# An antibody interface on the strands of phage late control gene D protein

A surface that mixes acidic, basic and nonpolar side chains poses a chemical problem: a binder must compensate for the water it displaces from charged groups, and a partner for one charge may repel the next. The site considered here, on phage late control gene D protein (GPD) from Rhodanobacteraceae, spreads such a mixture across strands and adjoining loops and helices.

Target sequence: MRVQLEDDTVRVRIDEDELTELLQDVALLGSTSFGMAFTMRYAIDATDADACTLSGTAHEWRMEVPRGALRELQAKLPSKDGLTFDIPGRDTVATTVRFDVDVKDSLRRRRA

Starting antibody Fv: VH: QITLKESGPTLVKPTQTLTLTCTVSGFSLTEALIHWIRQPPGKALEWLGVIRASGITKYNAAFMSRLTITKDNSKNQVVLTMNNMDPVDTATYYCAREALGYFVIDYWGQGTLVTVSS VL: DIQMTQSPSSLSASVGDRVTITCKASQDIRNYLAWYQQKPGKAPKLLIYDASTRFTGVPDRFSGSGYGTDFTFTISSLQPEDIATYFCQQYLRRHRTFGQGTKLEIK

Backbone model:
């Protein structure tokens, strides 16, 4: 799993095994050490809700992704198109979540 | 200091509805998940369900027809409601915390014993 | 549901002894395994998570190991205050399941 942070955009890229885990209610864990400053811990899991949510603090957070959206994404693989969610941010600034599956991984699986 | 405390009735008659409140301190309910777990006397712990920081719930399939978990973030309270209580539901009931960056349950309440009898 | 089977169900040991408890999962749970200590009349306390990581403030005489289905919990030198029931929990799935527990007594 890869997580990219750029301004008010959070991008998550996973492989198909990780997508299958999410759809089976196995959450994905991440941990990134920022040198000696702190460790950022995060989790991504699926819910039956219609909305993507982000909860927590700067160094410990959880992203919840709609299972229905993940099933639609799985059905159209291989695809470079992912999911995009806009969620409420502070001071009316929306956070953009981009969620996709690695196209190279999806193509490799179809060839094998 | 992270604390959780269960409160509610200790004696319930068969067929009645149990309502338990978990009051939390030292963290926000927007920063954690709260699980409900019970332990019947002399038996293993049983997972009942969870309410997420988002308010979305998941229940143990064996209990989902009679179980509801709700919360009020501003009051730091999570409420368990369990309908149609039976003597086999006699147990110590715990609320417990799962941090957002982990899946493990890290802190538990002291528990409250609920006896179901005529 | 993922079944968790602990062994032994009870154990008697002397102060200073090395104590070993095992936990087996009915399916692969990777390292999503926790060990708890429950003293009589008290809430469970987290000791070990991710199979081998000690929780904050836990003495280093407590350790865990394993991956997949077979897990081991060890107390390197038993202390009088370690009288408790110890149990494992899997958290691979949102529906948590627990071992039956191992009651530890001091000779």
């Amino acid at each position: 799993m890869r997580v990219q942070l750029e301004d008010d955009t959070v991008r998550v890229r996973i492989d198909e095994d990780e997508l299958t885990e999410l759809l089976q209610d196995v959450a994905l864990l991440g941990s990134t050490s920022f040198g000696m400053a702190f460790t950022m811990r995060y989790a991504i899991d699926a819910t039956d809700a219609d909305a993507c949510t982000l909860s927590g603090t700067a160094h410990e957070w959880r992203m919840e992704v709609p299972r229905g959206a993940l099933r639609e994404l799985q059905a159209k693989l291989p695809s470079k198109d992912g999911l995009t969610f806009d969620i409420p941010g502070r001071d009316t600034v929306a956070t953009t979540v981009r969620f996709d599956v690695d196209v190279k991984d999806s193509l490799r699986r179809r060839r094998a | 200091q992270i604390t959780l405390k269960e409160s509610g009735p200790t004696l319930v008659k068969p067929t009645q509805t149990l309502t338990l409140t978990c009051t939390v301190s030292g963290f926000s309910l927007t920063e954690a998940l709260i699980h409900w777990i019970r332990q019947p006397p002399g038996k293993a712990l049983e997972w009942l369900g969870v309410i997420r920081a988002s308010g979305i719930t998941k229940y143990n399939a064996a209990f989902m027809s009679r179980l509801t978990i709700t919360k009020d973030n501003s009051k730091n309270q999570v409420v368990l409601t369990m309908n149609n209580m039976d003597p086999v539901d006699t147990a110590t009931y715990y609320c417990a915390r799962e941090a957002l960056g982990y899946f493990v349950i890290d802190y538990w309440g002291q528990g409250t014993l609920v006896t179901v009898s005529s | 549901d993922i079944q968790m089977t602990q062994s032994p169900s009870s154990l008697s040991a002397s102060v200073g002894d090395r104590v070993t408890i095992t936990c087996k999962a009915s399916q692969d749970i990777r390292n999503y395994l926790a060990w708890y200590q429950q003293k009589p009349g008290k809430a469970p306390k987290l000791l070990i998570y991710d199979a081998s990581t000690r929780f904050t403030g836990v003495p280093d005489r407590f350790s865990g190991s394993g991956y997949g289905t077979d897990f081991t919990f060890t107390i390197s030198s038993l202390q009088p205050e370690d009288i408790a029931t110890y149990f494992c929990q899997q958290y691979l799935r949102r529906h948590r399941t627990f071992g039956q527990g191992t009651k530890l007594e001091i000779k």

All structures and outcomes here are computed predictions rather than measurements, and real binding may differ. Binder residues carry H: for the heavy chain or L: for the light chain, and unprefixed residues belong to the target. Numbering is sequential along each chain.

## CDR-H3 and the light-chain edge

The first step combines H:p.Ala99Asp in CDR-H3 with L:p.Arg94Glu in CDR-L3 and is predicted to bind far worse. Originally, H:Ala99 makes a backbone hydrogen bond to Arg62, and L:Arg94 forms salt bridges with Asp25 and Asp45. The variant cannot be placed reliably. Repulsion between glutamate and those aspartates is plausible, although either mutation could be responsible.

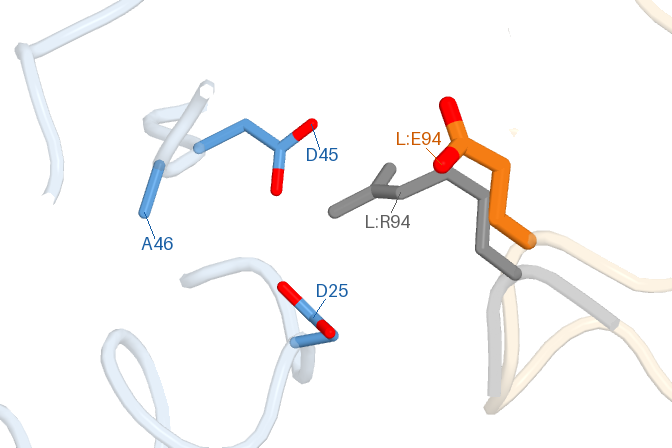
L:p.Arg94Glu is shown with the old side chain gray, the new one orange, and target Asp25, Asp45 and Ala46 blue. Dashes in these pictures mark polar contacts in a single prediction; the text counts only contacts that most of the models share.

Pairing H:p.Leu33Gln in CDR-H1 with L:p.Arg93Ser in CDR-L3 comes out far behind in the prediction. H:Leu33 only grazes Arg62, whereas L:Arg93 hydrogen-bonds to the Gln24 backbone and rests against Val26. Serine may be too short to do likewise, but no dependable pose is available to check this.

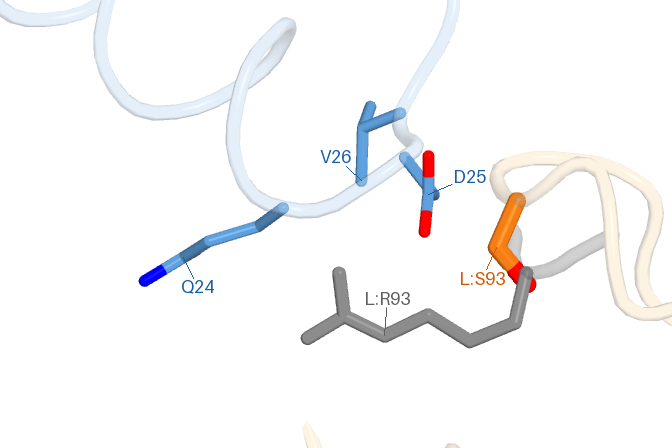
L:p.Arg93Ser is shown beside Gln24, Asp25 and Val26.

With H:p.Ser54His in CDR-H2 and H:p.Leu100Tyr in CDR-H3, the modelled interaction gets much weaker. The serine hydrogen-bonds to Glu64, while the leucine lies against Ser55, Trp61 and Arg62 and makes a backbone hydrogen bond to Arg62. Larger rings may crowd these positions, though their placement is uncertain.

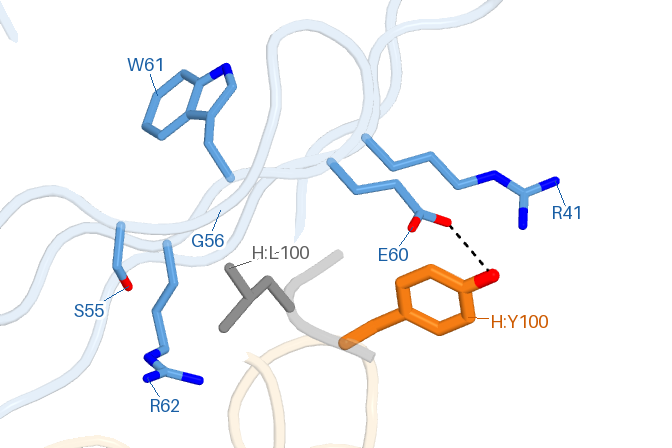
L-shaped or otherwise, the side chains of H:p.Leu100Tyr are drawn with Ser55, Glu60, Trp61 and Arg62.

The adjacent CDR-H3 mutations H:p.Gly101Asn and H:p.Tyr102Ile are predicted to impair binding severely. The glycine sits near Arg41, Tyr42 and Glu60 with little contact, and the tyrosine both packs against and hydrogen-bonds to Arg41. No trustworthy complex emerges; reduced backbone freedom or the missing phenol could explain why.

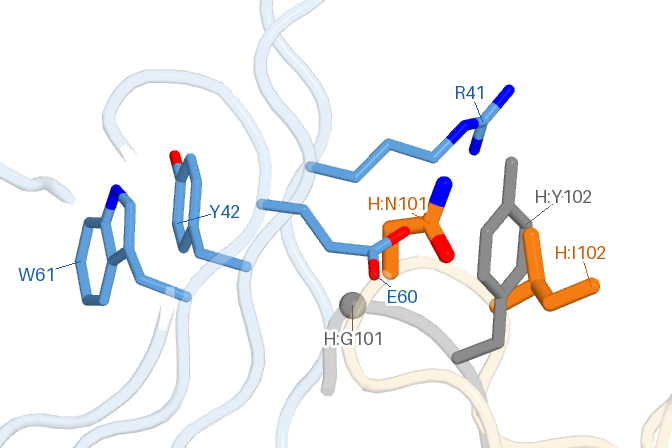
H:p.Gly101Asn and H:p.Tyr102Ile are overlaid on the earlier pose near Arg41, Tyr42 and Glu60.

Together, H:p.Thr30Arg in CDR-H1 and H:p.Leu100Thr are expected to hurt greatly. H:Thr30 only skims Ser55 and Gly56. Threonine at H:100 may cover less of the strand surface than leucine, but the variant's position is unresolved and neither mutation is isolated.

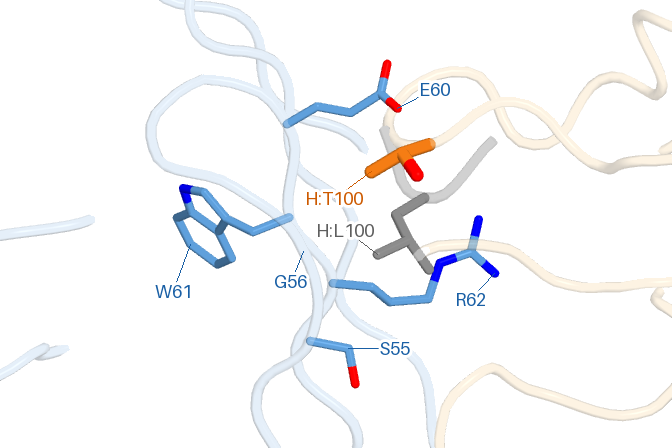
H:p.Leu100Thr is overlaid on the earlier pose near Ser55, Trp61 and Arg62.

On its own, L:p.Arg30Tyr in CDR-L1 is predicted to bind far worse. The arginine forms a salt bridge with helical Glu21, which neutral tyrosine cannot reproduce. The variant has no reliable binding geometry, suggesting that this charge pair helps anchor the light chain.

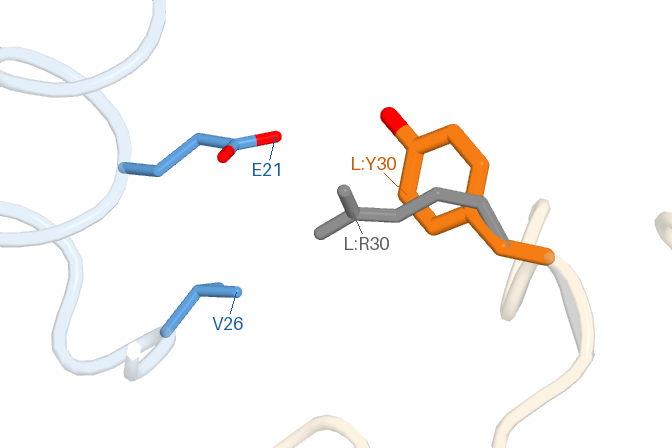
L:p.Arg30Tyr is overlaid on the earlier pose near Glu21 and Val26.

## CDR-H2 and the surface around Glu64

The CDR-H2 mutation H:p.Arg52Trp is predicted to improve binding and replaces the starting sequence as the working design. Arginine forms salt bridges with Asp45 and Glu64 but lies near the like charge of Arg62. Tryptophan hydrogen-bonds to Asp45 and lies across Asp45, Thr47 and Glu64. A broad, neutral hydrogen-bond donor probably suits these mixed charges, even though H:Ile56 loses contact with Thr47 and H:Phe103 with Arg62.

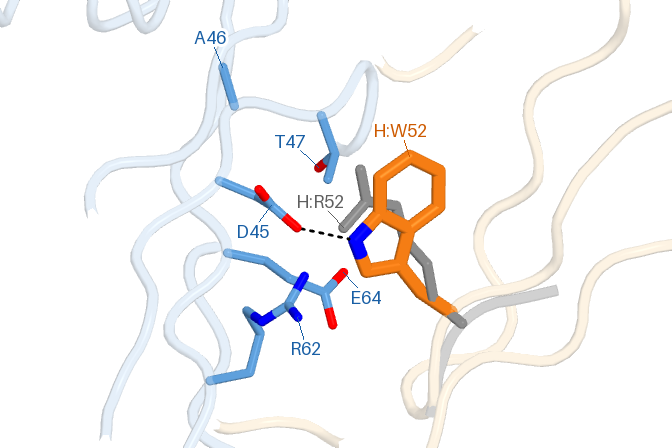
H:p.Arg52Trp is shown among Asp45, Thr47, Arg62 and Glu64.

On this background, H:p.Glu98Asp in CDR-H3 with L:p.Arg93Ser falls far behind in the prediction. The original residues supply a salt bridge to Arg62 and a hydrogen bond to the Gln24 backbone, respectively. Both replacements are shorter and may not reach, although the resulting complex is too uncertain to interpret.

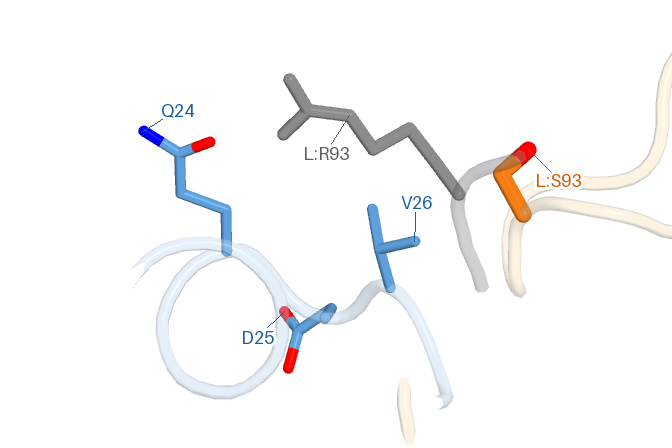
L:p.Arg93Ser appears with Gln24, Asp25 and Val26.

The modelled interaction also gets much weaker with H:p.Ser54Lys and L:p.Arg93Gln. The hydrogen bonds to Glu64 and the Gln24 backbone disappear, and both new side chains make only glancing contact. Despite its complementary charge, the lysine forms no salt bridge with Glu64.

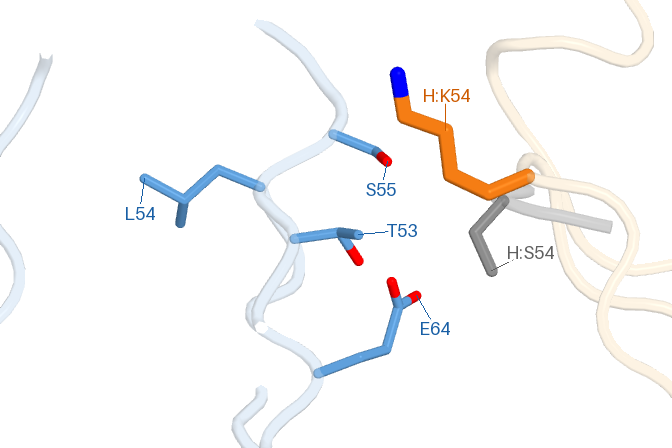
H:p.Ser54Lys is shown near Thr53, Ser55 and Glu64.

Combining H:p.Glu31Leu in CDR-H1 with H:p.Ile56Ser in CDR-H2 comes out ahead in the prediction, and both are carried forward. Where glutamate hardly reaches Thr57, leucine settles against Gly56 and Thr57. H:Ser56 trades packing on Ala49 for a hydrogen bond to Glu64. Elsewhere, H:Ser54 gains contact with Thr53, H:Leu100 with Glu60, and the L:Arg94 backbone with that of Asp25. Either mutation may drive the gain.

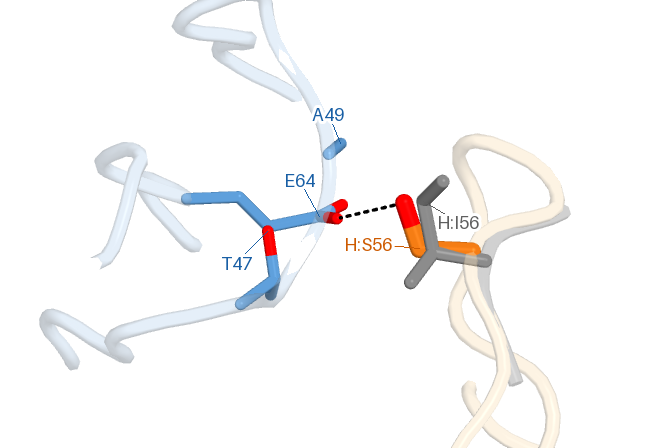
H:p.Ile56Ser is shown with Thr47, Ala49 and Glu64.

The step joining H:p.Ser54Lys and H:p.Ala99Tyr is predicted to bind worse. Lysine keeps the Thr53 contact but loses the hydrogen bond to Glu64. Tyrosine meets Glu60 but lacks alanine's backbone bond to Arg62. H:Leu100 also loses its packing against Glu60 and Trp61, suggesting a disturbed CDR-H3.

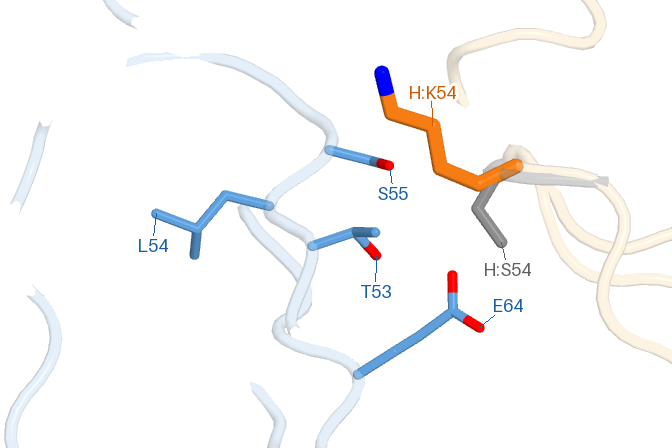
H:p.Ser54Lys appears beside Thr53, Leu54 and Glu64.

## CDR-L3 and the surroundings of Arg62

Introducing L:p.Tyr32Phe in CDR-L1 with L:p.Arg94Lys leaves predicted binding about the same, and neither is retained. Phenylalanine preserves the packing against Leu29, while lysine keeps the Asp45 salt bridge and the backbone bond to Asp25. The ring and the positive charge appear to matter more than the exact residues.

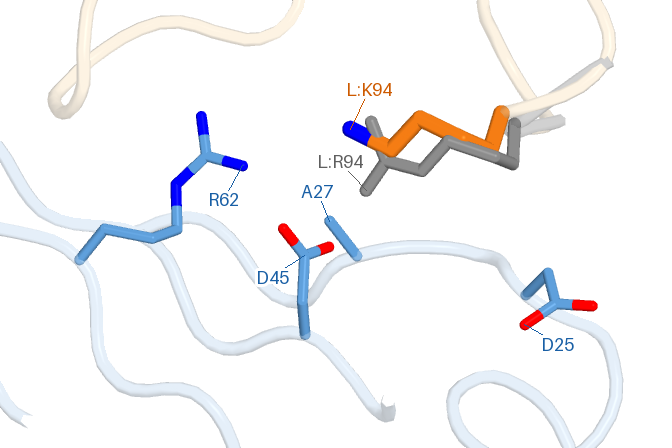
L:p.Arg94Lys is shown with Asp25, Asp45 and Arg62.

H:p.Glu98Arg with L:p.Arg94Leu is expected to hurt severely. At H:98, a salt bridge to Arg62 gives way to a like charge beside it. Leucine at L:94 contacts Asp25 but cannot pair with Asp45, and H:Lys58 loses its salt bridge to Asp25. Poorer charge matching on either chain is a likely cause.

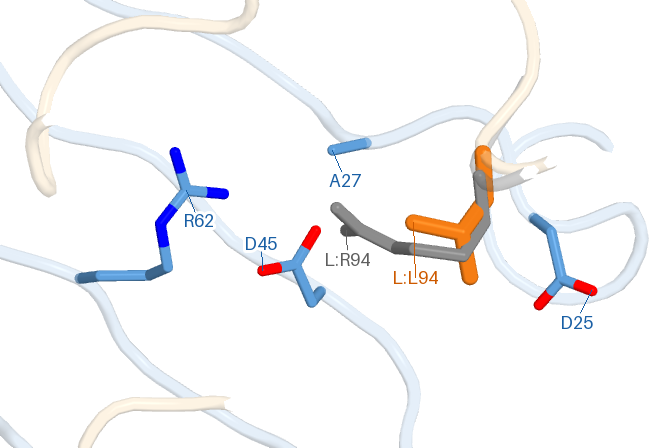
L:p.Arg94Leu is shown near Asp25, Ala27 and Asp45.

The variant carrying H:p.Leu100Trp and, in CDR-L3, L:p.Leu92Met is predicted to bind far worse. Methionine retains the Val26 contact. Tryptophan gains Gly56 but loses Trp61, and the backbone hydrogen bonds from H:99, H:100 and H:102 to Arg62 vanish. The bulky ring may push the loop away from the strand.

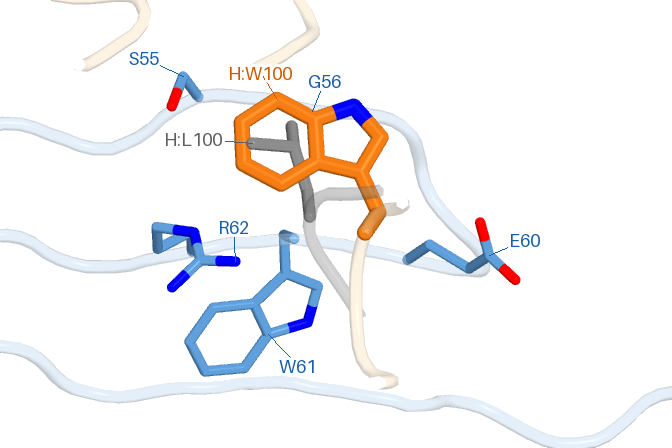
H:p.Leu100Trp is shown with Gly56, Glu60, Trp61 and Arg62.

## The heavy-chain loops across the strands

With H:p.Trp52Met and H:p.Ser54Asn, the modelled interaction becomes much weaker. Methionine touches Glu64 but gives up tryptophan's contacts with Asp45 and Thr47, so neutrality alone seems insufficient here. Asparagine hydrogen-bonds to Thr53 instead of Glu64, and H:Ser56 also releases Glu64, which may contribute.

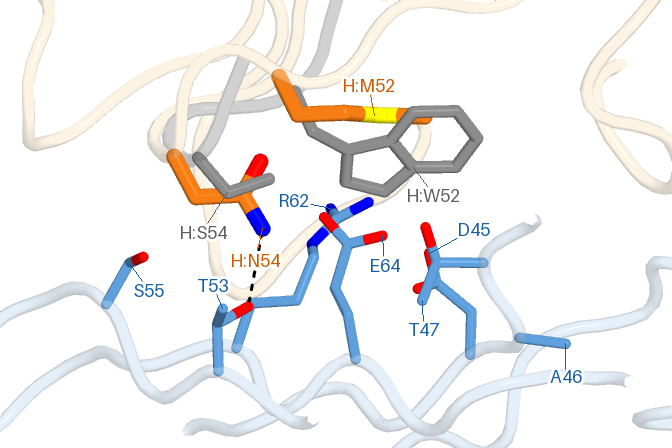
H:p.Trp52Met and H:p.Ser54Asn appear with Asp45, Thr47, Thr53 and Glu64.

The pair H:p.Ser56Tyr and H:p.Gly101Tyr is predicted to impair binding. H:Tyr56 exchanges the Glu64 hydrogen bond for contacts with Thr47, Asp48 and Ala49. H:Tyr101 lies against Leu29, Arg41, Tyr42 and Glu60, and its backbone bond moves from Arg41 to Glu60. The added packing apparently cannot offset the losses, which include backbone bonds from H:Tyr102 to Arg62 and L:Arg94 to Asp25.

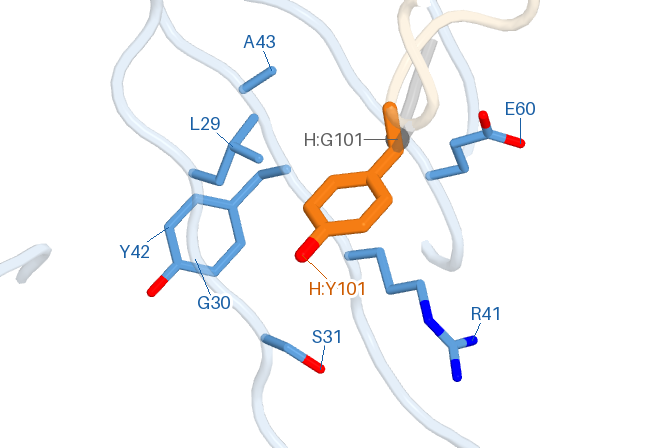
H:p.Gly101Tyr is shown among Leu29, Arg41, Tyr42 and Glu60.

Within CDR-H3, H:p.Glu98Met and H:p.Phe103Gly are together predicted to bind better, and both enter the working design. The Arg62 salt bridge and phenylalanine's packing against Ala27 and Leu29 give way to marginal contacts, and H:Ala99 loses its backbone bond to Arg62. However, H:Leu33 now rests against Arg62, while L:Arg94 escapes that like charge and pairs with Asp25 in place of H:Lys58. Neighbouring residues may fit more comfortably, but the contacts do not fully explain the gain.

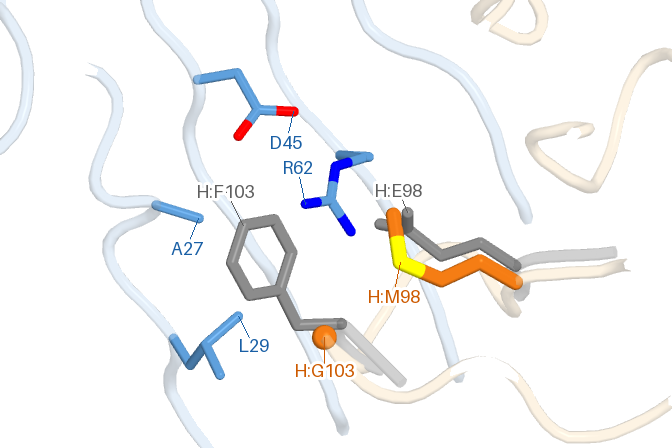
H:p.Glu98Met and H:p.Phe103Gly appear with Ala27, Leu29, Asp45 and Arg62.

Adding H:p.Ser54Val and H:p.Leu100Lys comes out far behind in the prediction. Valine lacks the hydroxyl that bonds to Glu64, and lysine brings positive charge where leucine packs against Arg62. Either could be costly, though the variant's placement is unreliable.

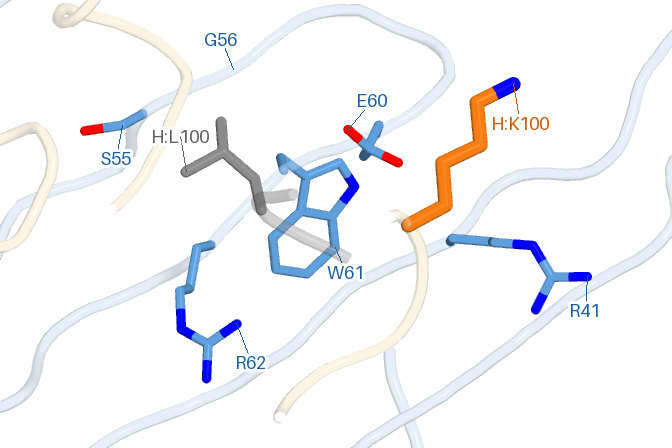
H:p.Leu100Lys is overlaid on the earlier pose near Glu60, Trp61 and Arg62.

## The interface as a whole

The best design in the series carries H:p.Glu31Leu, H:p.Arg52Trp, H:p.Ile56Ser, H:p.Glu98Met and H:p.Phe103Gly. It is predicted to bind far better than the start, with a confidently modelled interface.

Final sequence: VH: QITLKESGPTLVKPTQTLTLTCTVSGFSLTLALIHWIRQPPGKALEWLGVIWASGSTKYNAAFMSRLTITKDNSKNQVVLTMNNMDPVDTATYYCARMALGYGVIDYWGQGTLVTVSS VL: DIQMTQSPSSLSASVGDRVTITCKASQDIRNYLAWYQQKPGKAPKLLIYDASTRFTGVPDRFSGSGYGTDFTFTISSLQPEDIATYFCQQYLRRHRTFGQGTKLEIK

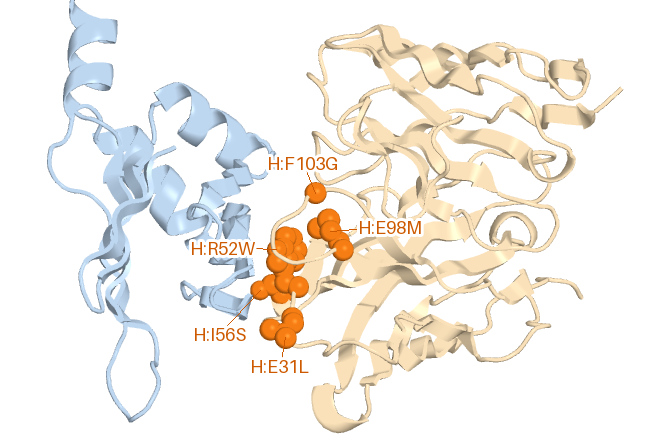
The whole complex shows the target in pale blue, the binder in pale orange, and side chains differing from the start as orange spheres.

The predictions favor tryptophan at H:52 across Asp45, Thr47 and Glu64, and arginine at L:30 opposite Glu21. Only these preferences rest on isolated mutations.

Paired mutations suggest small hydroxyl side chains at H:54 and H:56 for Glu64, and leucines at H:31 and H:100 against the strands. H:Gly101 and H:Tyr102 appear to suit the approach to Arg41 and Arg62, while methionine at H:98 and glycine at H:103 are favored jointly. On the light chain, the favored pattern is an aromatic ring at L:32 over Leu29, nonpolar contact from L:92 to Val26, arginine retained at L:93, and a positive charge at L:94 near the aspartates.

The predictions disfavor combinations that enlarge H:54, replace H:Leu100, remove the positive charges at L:93 or L:94, or add bulk that disrupts the backbone hydrogen bonds between CDR-H3 and Arg62.